# A nanobody against the phosphodiesterase CpdA

The surface this nanobody covered was made of two neighbouring helices bearing acidic side chains, a loop with exposed backbone, and the beginning of a strand. It belonged to CpdA, a 3',5'-cyclic AMP phosphodiesterase from Pseudomonadota.

Target sequence: MPGFIQITDAHIVSPGALAYSRSDTAEALRRAVETINAKLPHWGGIDCAIVTGDLTDHGTPEEYAHFLSIMDELALPWLAIPGNHDQRDPMRKALAGASWLPDAGPLHWVRDFGPFSVIGLDTLLEGAHHGMLCDAGMAFLDTTLSAIGDQPAIVATHHPYIHTGIPAMDADNLRNGAGVIARLEAHPGPVRMVSGHVHRAVAGQLGRVTCQISPATCHAVLTDHRAGLDPHLVLEPGAVTLHRWVEQPGAGLVSDVIPTGIFPGPWPFED

Starting nanobody: QVQLVESGGGLVQPGRSLRLSCAASGYSRPIRRMAWYRQAPGKQRELVASITSKGYTNYADSVKGRFTISRDNGKNTVYLQMNSLKPEDTAVYYCNVRNGRYWGQGTQVTVSS

Modelled complex:
Amino acid sequence: MPGFIQITDAHIVSPGALAYSRSDTAEALRRAVETINAKLPHWGGIDCAIVTGDLTDHGTPEEYAHFLSIMDELALPWLAIPGNHDQRDPMRKALAGASWLPDAGPLHWVRDFGPFSVIGLDTLLEGAHHGMLCDAGMAFLDTTLSAIGDQPAIVATHHPYIHTGIPAMDADNLRNGAGVIARLEAHPGPVRMVSGHVHRAVAGQLGRVTCQISPATCHAVLTDHRAGLDPHLVLEPGAVTLHRWVEQPGAGLVSDVIPTGIFPGPWPFED
Amino acid sequence: QVQLVESGGGLVQPGRSLRLSCAASGYSRPIRRMAWYRQAPGKQRELVASITSKGYTNYADSVKGRFTISRDNGKNTVYLQMNSLKPEDTAVYYCNVRNGRYWGQGTQVTVSS
């Protein structure tokens, strides 16, 4: 069964530093990599990981080198799109030579898994917290959806379009995401949108489009629905999301949030 | 600069075995994940197997049970033991490190009667 692991919002800082004086984001990413590597035999044929943005906290070359030093131990190949904390030029330079990486411009790509395709869309508007998909990105989406015919389509973005109820995060979502949803609604095959940014497991539905936000490998954003507040971080356990295609009737893409770390067990359901 | 030298390709009959090797050089630290990819004519390059410095492995479903990846961390050399070869295993096999950043030149494996 083909599938991928979504890794998101690693927020890697300089070696030895803590994000916001509290969050050891590098150790959290190491824990995620170890969790994936140890559990791969349990999951079967996972094709790759997809990093859905905010690889780094500030987009510096040093931070990308630090991110890569950790990801180099991941047993899976991986692809990435940037988030609002990333910078395109340092990211492209750090990832130079990767077969999926476009030579220039936004970091859009498509990956064929057989039963479905994933379309990575670069929603980074440099200098802004919110996301935007430029006209070239909308054209890329149009061309790619046409080329895959009736195949199931998964769009991956850093910025989600759904509203989570956390006002500060919703204000900084994918502001022109209505265009993405409209294109997915028009696609003849099954559709899904997967995202990061919010550092929480959130699911919603926009028409026939299932929208799913993956938790971060590091700290979470506190679920707080009160207006006018800045977001707050909470050191909840990090996670990754396992997405795999289930070929059974009435199935399709199944998504499973996997907490990272070592937990007591596993034990059989026996006394 | 990292350099990758592959060897062990060739022409073999179905059901036979080959062993590929790839030596990595030009770095000051052990290479972490090392991988084998393959590309058949008219197809995209696909992952065959990978192994991390801690020994975690991952295999494509099409080769699981027939192929075995291993490594010598002291030499930063990765091996692919390919047993029970089939005509559909015919491809150019590439060694890869750093998630697609560095590639070897490729070695041809041809399985035909």
């Amino acid at each position: 069964m083909p599938g991928f692991i979504q890794i998101t919002d690693a927020h890697i800082v300089s070696p030895g530093a803590l994000a916001y004086s509290r969050s050891d984001t590098a150790e959290a990413l190491r824990r995620a990599v170890e969790t994936i590597n140890a559990k791969l035999p349990h999951w079967g044929g996972i094709d790759c990981a997809i990093v859905t943005g905010d690889l780094t906290d500030h987009g510096t070359p040093e931070e990308y080198a630090h991110f890569l030093s950790i990801m180099d131990e991941l047993a899976l190949p991986w692809l990435a799109i940037p988030g609002n904390h990333d910078q395109r030029d340092p990211m492209r330079k750090a990832l130079a030579g990767a077969s999926w990486l476009p030579d220039a411009g936004p970091l859009h790509w498509v990956r064929d898994f057989g039963p479905f395709s994933v379309i990575g869309l670069d929603t980074l508007l440099e200098g802004a917290h919110h996301g935007m998909l430029c006209d070239a990105g909308m054209a890329f989406l149009d061309t790619t959806l046409s080329a895959i015919g009736d195949q199931p389509a998964i769009v991956a973005t850093h910025h989600p379009y759904i509203h989570t109820g956390i006002p500060a995060m919703d204000a900084d979502n994918l502001r022109n995401g209505a265009g993405v949803i409209a294109r997915l609604e028009a696609h003849p095959g099954p559709v899904r949108m997967v995202s990061g940014h919010v550092h929480r497991a959130v699911a919603g539905q926009l028409g026939r489009v299932t929208c799913q936000i993956s938790p971060a490998t590091c700290h979470a954003v506190l679920t707080d629905h009160r207006a006018g507040l800045d977001p707050h971080l909470v050191l909840e356990p990090g996670a990754v999301t396992l997405h795999r295609w289930v070929e059974q009737p009435g199935a399709g893409l199944v998504s499973d949030v996997i907490p990272t770390g070592i937990f007591p067990g596993p034990w059989p359901f026996e006394d | 600069q990292v350099q990758l030298v592959e060897s062990g390709g060739g022409l073999v009959q179905p059901g036979r075995s080959l062993r590929l090797s790839c030596a990595a050089s030009g770095y000051s630290r052990p290479i972490r994940r090392m991988a084998w990819y393959r590309q058949a004519p008219g197809k995209q390059r696909e992952l065959v197997a990978s192994i991390t410095s801690k020994g975690y492995t991952n295999y494509a479903d099409s080769v699981k049970g027939r192929f075995t990846i291993s490594r010598d961390n002291g030499k930063n050399t990765v091996y692919l033991q390919m047993n029970s070869l089939k005509p559909e295993d015919t491809a150019v096999y590439y060694c890869n490190v750093r998630n697609g950043r560095y590639w070897g030149q490729g070695t041809q494996v041809t399985v035909s009667s």

Numbering runs sequentially along each chain and follows no antibody scheme. On the target, one helix carried E34, N37, A38 and L40, while the other ended in D72 and E73 and led through the L74–P77 loop to W78. The nanobody's CDR1 lay against D72 and E73, CDR2 spanned both helices, and CDR3 reached towards W78.

All structures and changes in binding here came from computation, with nothing measured. Each mutant was built on the best design so far, called the baseline, and compared with it. Replacements always refer to the nanobody.

## 1. R32G/R33P/S53D

This triple mutant ranked worse than the starting design. In the nanobody's CDR1, R32 had rested against the target's D72 and E73, and R33 had made a backbone-to-backbone hydrogen bond with D72. In CDR2, S53 had hydrogen-bonded to target E73.

The mutant had no reliable predicted pose, so its contacts could not be read. Glycine removes a side chain, proline lacks a backbone NH, and aspartate would put a negative charge beside a glutamate. Any of these could have contributed.

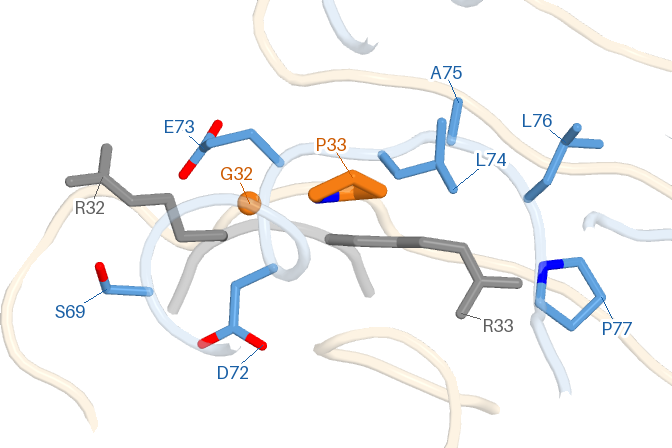
R33P and R32G near target D72, E73 and L74–P77, with old side chains gray, new ones orange and target residues blue. Each close-up shows one of several predicted models, with close polar atoms joined by dashes; only those that persist from model to model count as bonds in the text.

## 2. T52Y

T52Y underperformed by a wide margin in silico. The original CDR2 threonine had hydrogen-bonded to the target's E73 and nestled against E73 and A75. The model could not place the mutant with confidence. Tyrosine keeps a hydroxyl but carries it on a large ring, which probably did not fit a space suited to threonine.

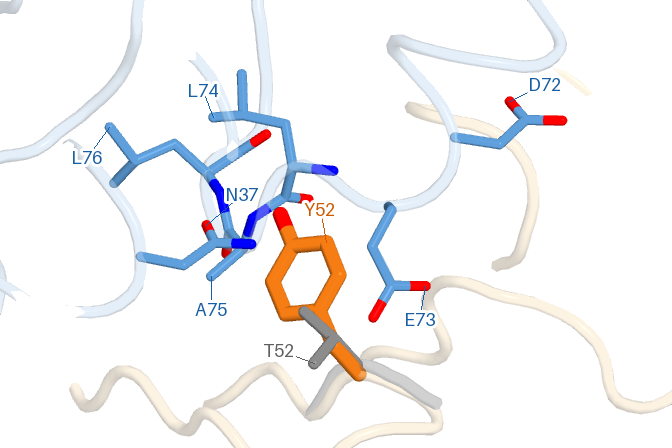
T52Y laid onto the earlier design's pose, beside target N37, E73 and A75.

## 3. G100K

By the model, G100K was far less likely to bind. The nanobody's G100, in CDR3, had only grazed the target's G97 and A98, and no dependable pose emerged with lysine. Such slight contact did not explain the loss, although a long, charged side chain may have been poorly suited to this largely nonpolar patch.

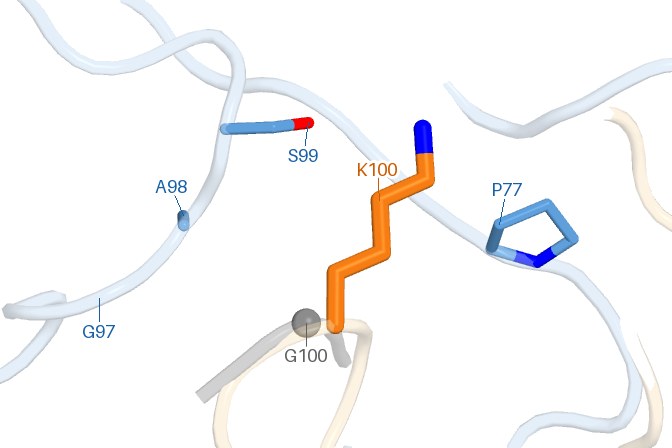
G100K near target P77, G97, A98 and S99.

## 4. G100V

Valine at the same position also ranked worse than the baseline, though the drop was smaller than with lysine. The glycine's faint contact with target G97 and A98 again gave way to an uncertain pose. Valine is uncharged, but it branches close to the backbone and may have restricted the loop's shape. Two replacements were too few to show that glycine was required.

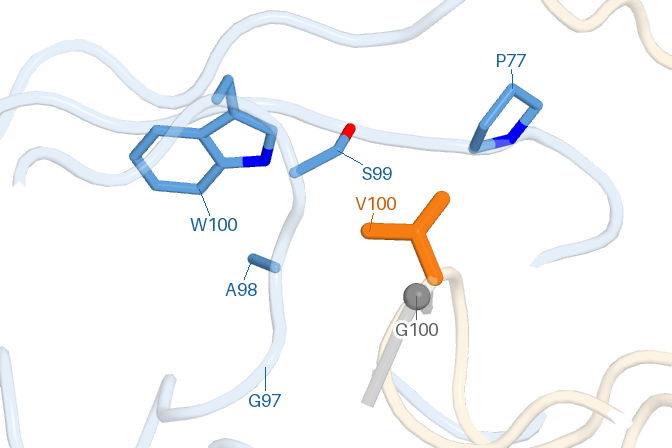
G100V near target P77, G97, A98 and W100.

## 5. N99F

The N99F mutant ranked far below the baseline. In CDR3, N99 had lain against the target's W78 and hydrogen-bonded to its backbone. A phenylalanine can stack with a tryptophan in principle, but here no convincing complex was predicted. The site probably favored a compact amide able to pair with exposed backbone, which a phenyl ring cannot do.

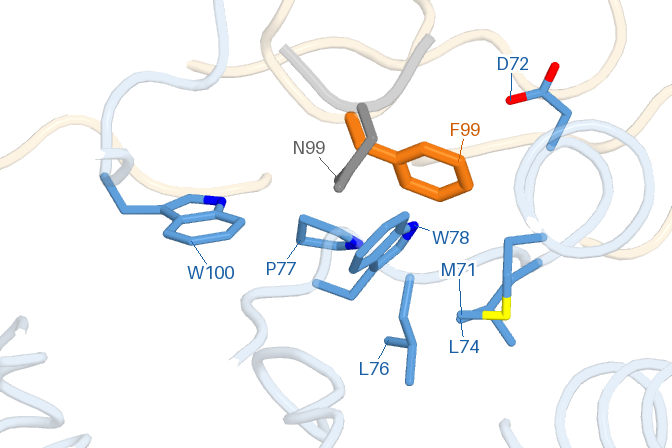
N99F among target M71, L74, P77 and W78.

## 6. R33N

R33N outperformed the baseline by a wide margin in silico. The CDR1 arginine had stretched along the target's A75 and P77 and hydrogen-bonded to the backbone of L74 and A75. Asparagine kept the backbone pairing with D72 and the bond to L74, and settled against E73 and L74.

Elsewhere, the nanobody's N58 gained a hydrogen bond to the backbone of target A75. Its framework residue L47 left target P77, and its N99 lost the bond to W78. The shorter side chain seemed to let the nanobody seat itself better at the end of the helix. This mutant became the baseline.

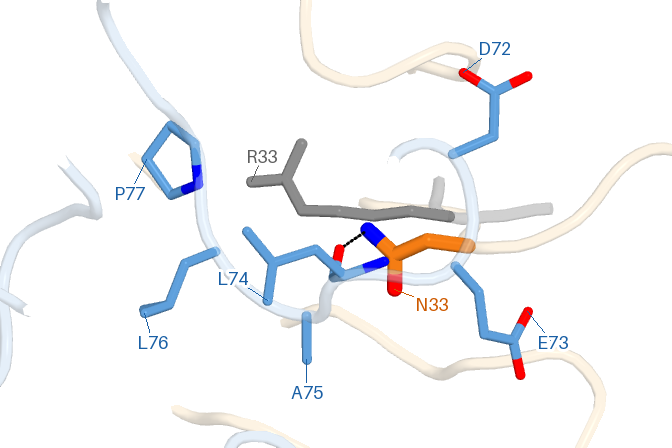
R33N beside target D72, E73, L74 and A75.

## 7. T52N

With T52N, the design was much less likely to bind, by the model. The threonine's hydrogen bond to target E73 and its fit against E73 and A75 were exchanged for an unresolved pose. Asparagine can also form hydrogen bonds, so polarity was evidently not enough. Taken with T52Y, this suggested that threonine's small, branched shape mattered.

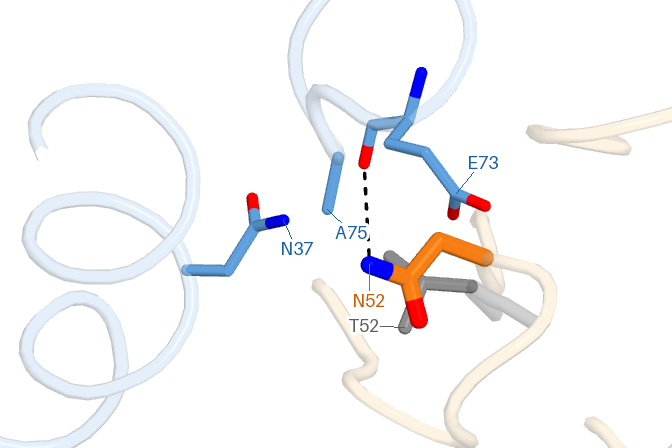
T52N beside target N37, E73 and A75.

## 8. R32K/N58Y/G100L

Together these replacements ranked much worse than the baseline. The nanobody's R32 had leaned on target D72 and E73, its N58 had touched L40 and bonded to the A75 backbone, and its G100 had brushed G97. The mutant gave no trustworthy pose, and with all three CDRs altered, this result alone could not identify the cause.

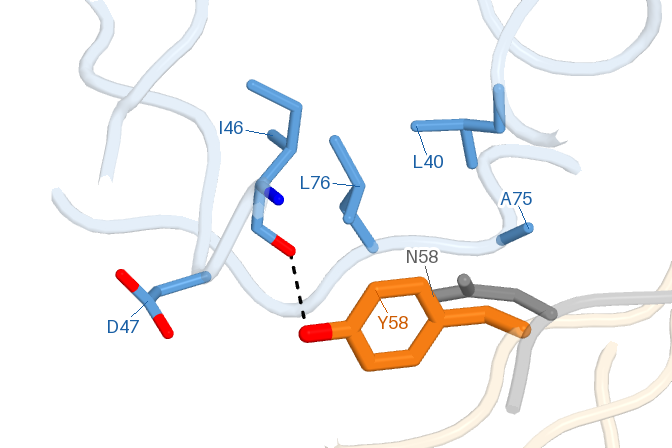
N58Y, one of this mutant's replacements, near target L40, I46, D47 and A75.

## 9. N58Y

On its own, N58Y underperformed heavily in silico. The CDR2 asparagine had linked two parts of the target, L40 and the backbone of A75, and with tyrosine the model found no reliable placement. The ring was probably too bulky to reproduce that short polar link. This replacement could have been enough to account for the preceding result.

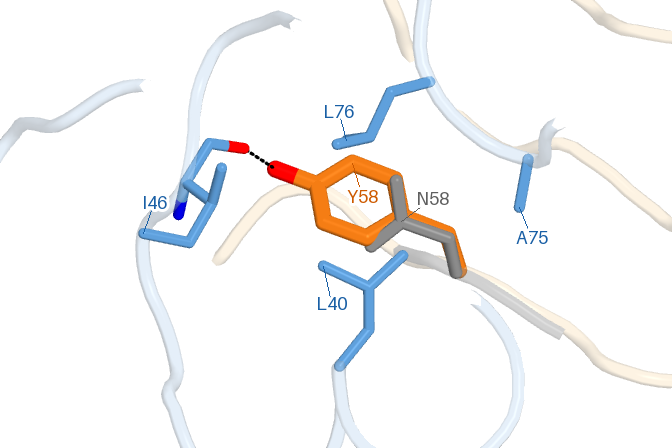
N58Y near target L40, I46, A75 and L76.

## 10. R32K/R98H/G100L

This combination ranked better than the baseline. The nanobody's K32 stayed against target D72 and E73 and added a hydrogen bond to the S69 backbone. In CDR3, H98 touched and hydrogen-bonded to D72, where arginine had formed a salt bridge. L100 packed against target A98, showing that this position could accept a nonpolar side chain.

The nanobody's R101 gave up a bond to the target's A96 backbone and formed a salt bridge with D72, while its R29 lost one to the same aspartate. Its N99 gained a bond to the target's M71 backbone, and its T52 lost the bond to E73. The gain may have come from this reorganization around D72, but no single replacement could be credited. All three were carried forward.

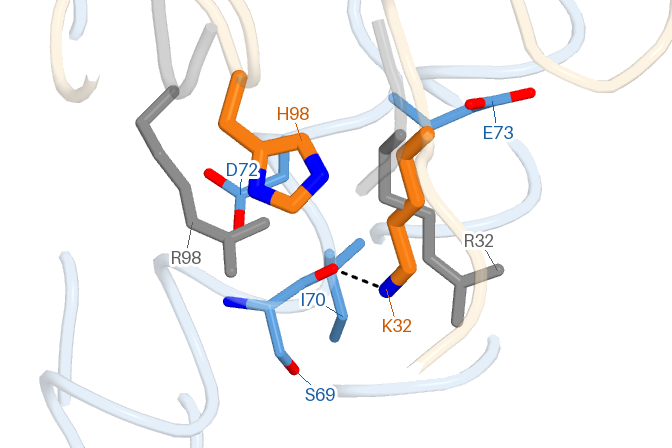
R32K and R98H near target S69, D72 and E73.

## 11. S50R

By the model, S50R made binding far less likely. The small CDR2 serine had hydrogen-bonded to the target's A75 backbone, whereas arginine lay along A75, L76 and P77 without that bond.

New contacts appeared, from the nanobody's R29 to target D72, N99 to W78 and L100 to P77. However, its N33 lost the backbone bonds to D72 and E73 and the packing against E73. The long side chain apparently pushed CDR1 off the helix end, and the added contacts did not compensate.

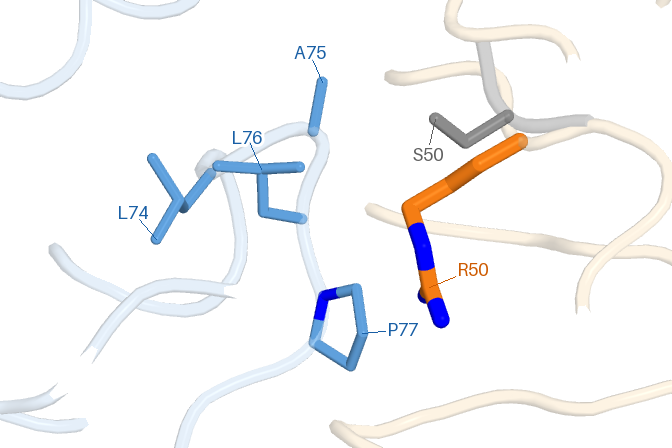
S50R against target L74, A75, L76 and P77.

## 12. Y56F/N99S/R101D

The triple replacement ranked far worse. In CDR2, F56 still packed against target N37 and A38 but had no hydroxyl to bond with E34. In CDR3, S99 merely touched P77, where asparagine had bonded to the M71 and L74 backbone and rested on W78. D101 lost arginine's salt bridge to D72, instead pairing with the backbone of target G97 and touching target S99.

The nanobody's R29 regained its salt bridge to D72, while its N33 again lost hold of D72 and E73. So many polar links went at once that their individual costs could not be separated.

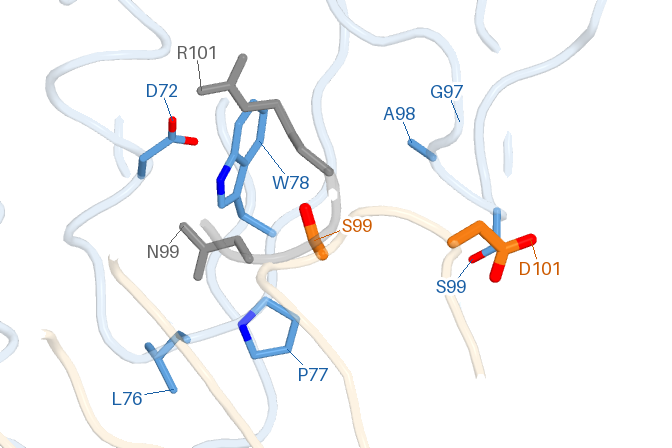
N99S and R101D near target D72, P77, W78, G97 and S99.

## 13. N33V/S53T/N58K

This mutant fell far short of the baseline in silico. The nanobody's N33 had gripped target D72, E73 and L74, its S53 had bonded to E73, and its N58 had joined L40 to A75. No credible pose remained. Valine has no polar side-chain group, threonine adds a methyl at a close contact, and lysine is much longer than asparagine, so each was a plausible cause.

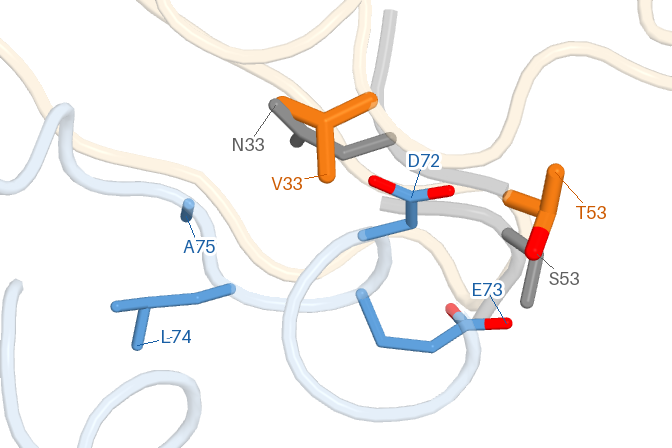
N33V and S53T beside target D72, E73, L74 and A75.

## 14. R29G

R29G was more likely to bind than the baseline, by the model, and was kept. Neither arginine nor glycine at this CDR1 position made steady contact with the target, and the only gain was the nanobody's S50 packing against target A75. The contacts did not really explain the improvement. Glycine may have eased the loop's conformation, or removed an arginine that competed for target D72.

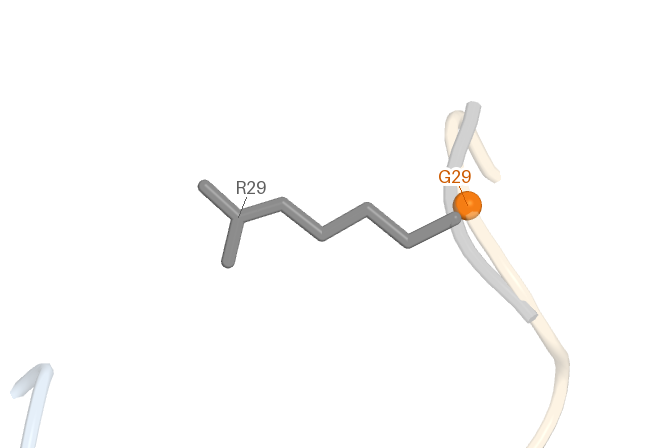
R29G, with no target residue close enough to be drawn.

## The final design and what CpdA wants

The best design carried R29G/R32K/R33N/R98H/G100L. It ranked far better than the start, and its interface was predicted with confidence. In that model the nanobody's H98 packed against target D72 without a hydrogen bond, and its L100 lay against W78.

Final nanobody: QVQLVESGGGLVQPGRSLRLSCAASGYSGPIKNMAWYRQAPGKQRELVASITSKGYTNYADSVKGRFTISRDNGKNTVYLQMNSLKPEDTAVYYCNVHNLRYWGQGTQVTVSS

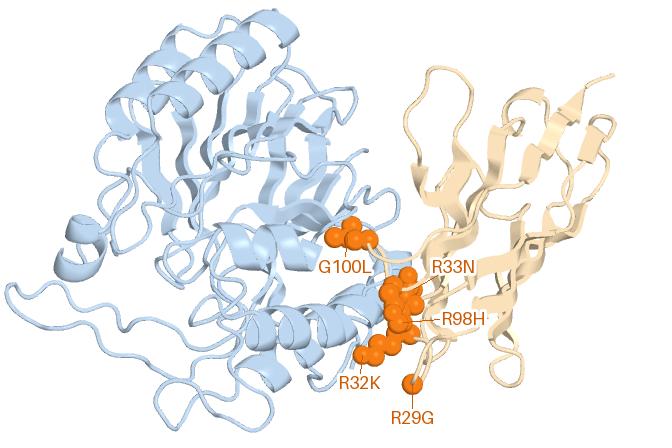
The final complex, with the target pale blue, the nanobody pale orange and side chains that differ from the start as orange spheres.

The predictions favored a binder that held the target's D72 and E73 and paired with the exposed backbone around them. Compact polar residues did most of this work: the nanobody's N33 at target D72–L74, S53 at E73, S50 and N58 at A75, and N99 at M71 and L74. T52 fitted between target N37 and E73.

Around that core, the favored design met target E34 with K54 and the Y56 hydroxyl, S69 with K32, D72 with H98 and R101, and W78 with the nonpolar L100. These roles rested on modelled contacts and grouped replacements, so they were less certain. Glycine was preferred to arginine at nanobody position 29.

The predictions argued against bulky side chains at nanobody positions 50, 52, 58 and 99, asparagine at 52, and lysine or valine at 100. Although the site was acidic, arginine fared poorly at 33 and 50, where short side chains able to hydrogen-bond to the target's backbone were favored.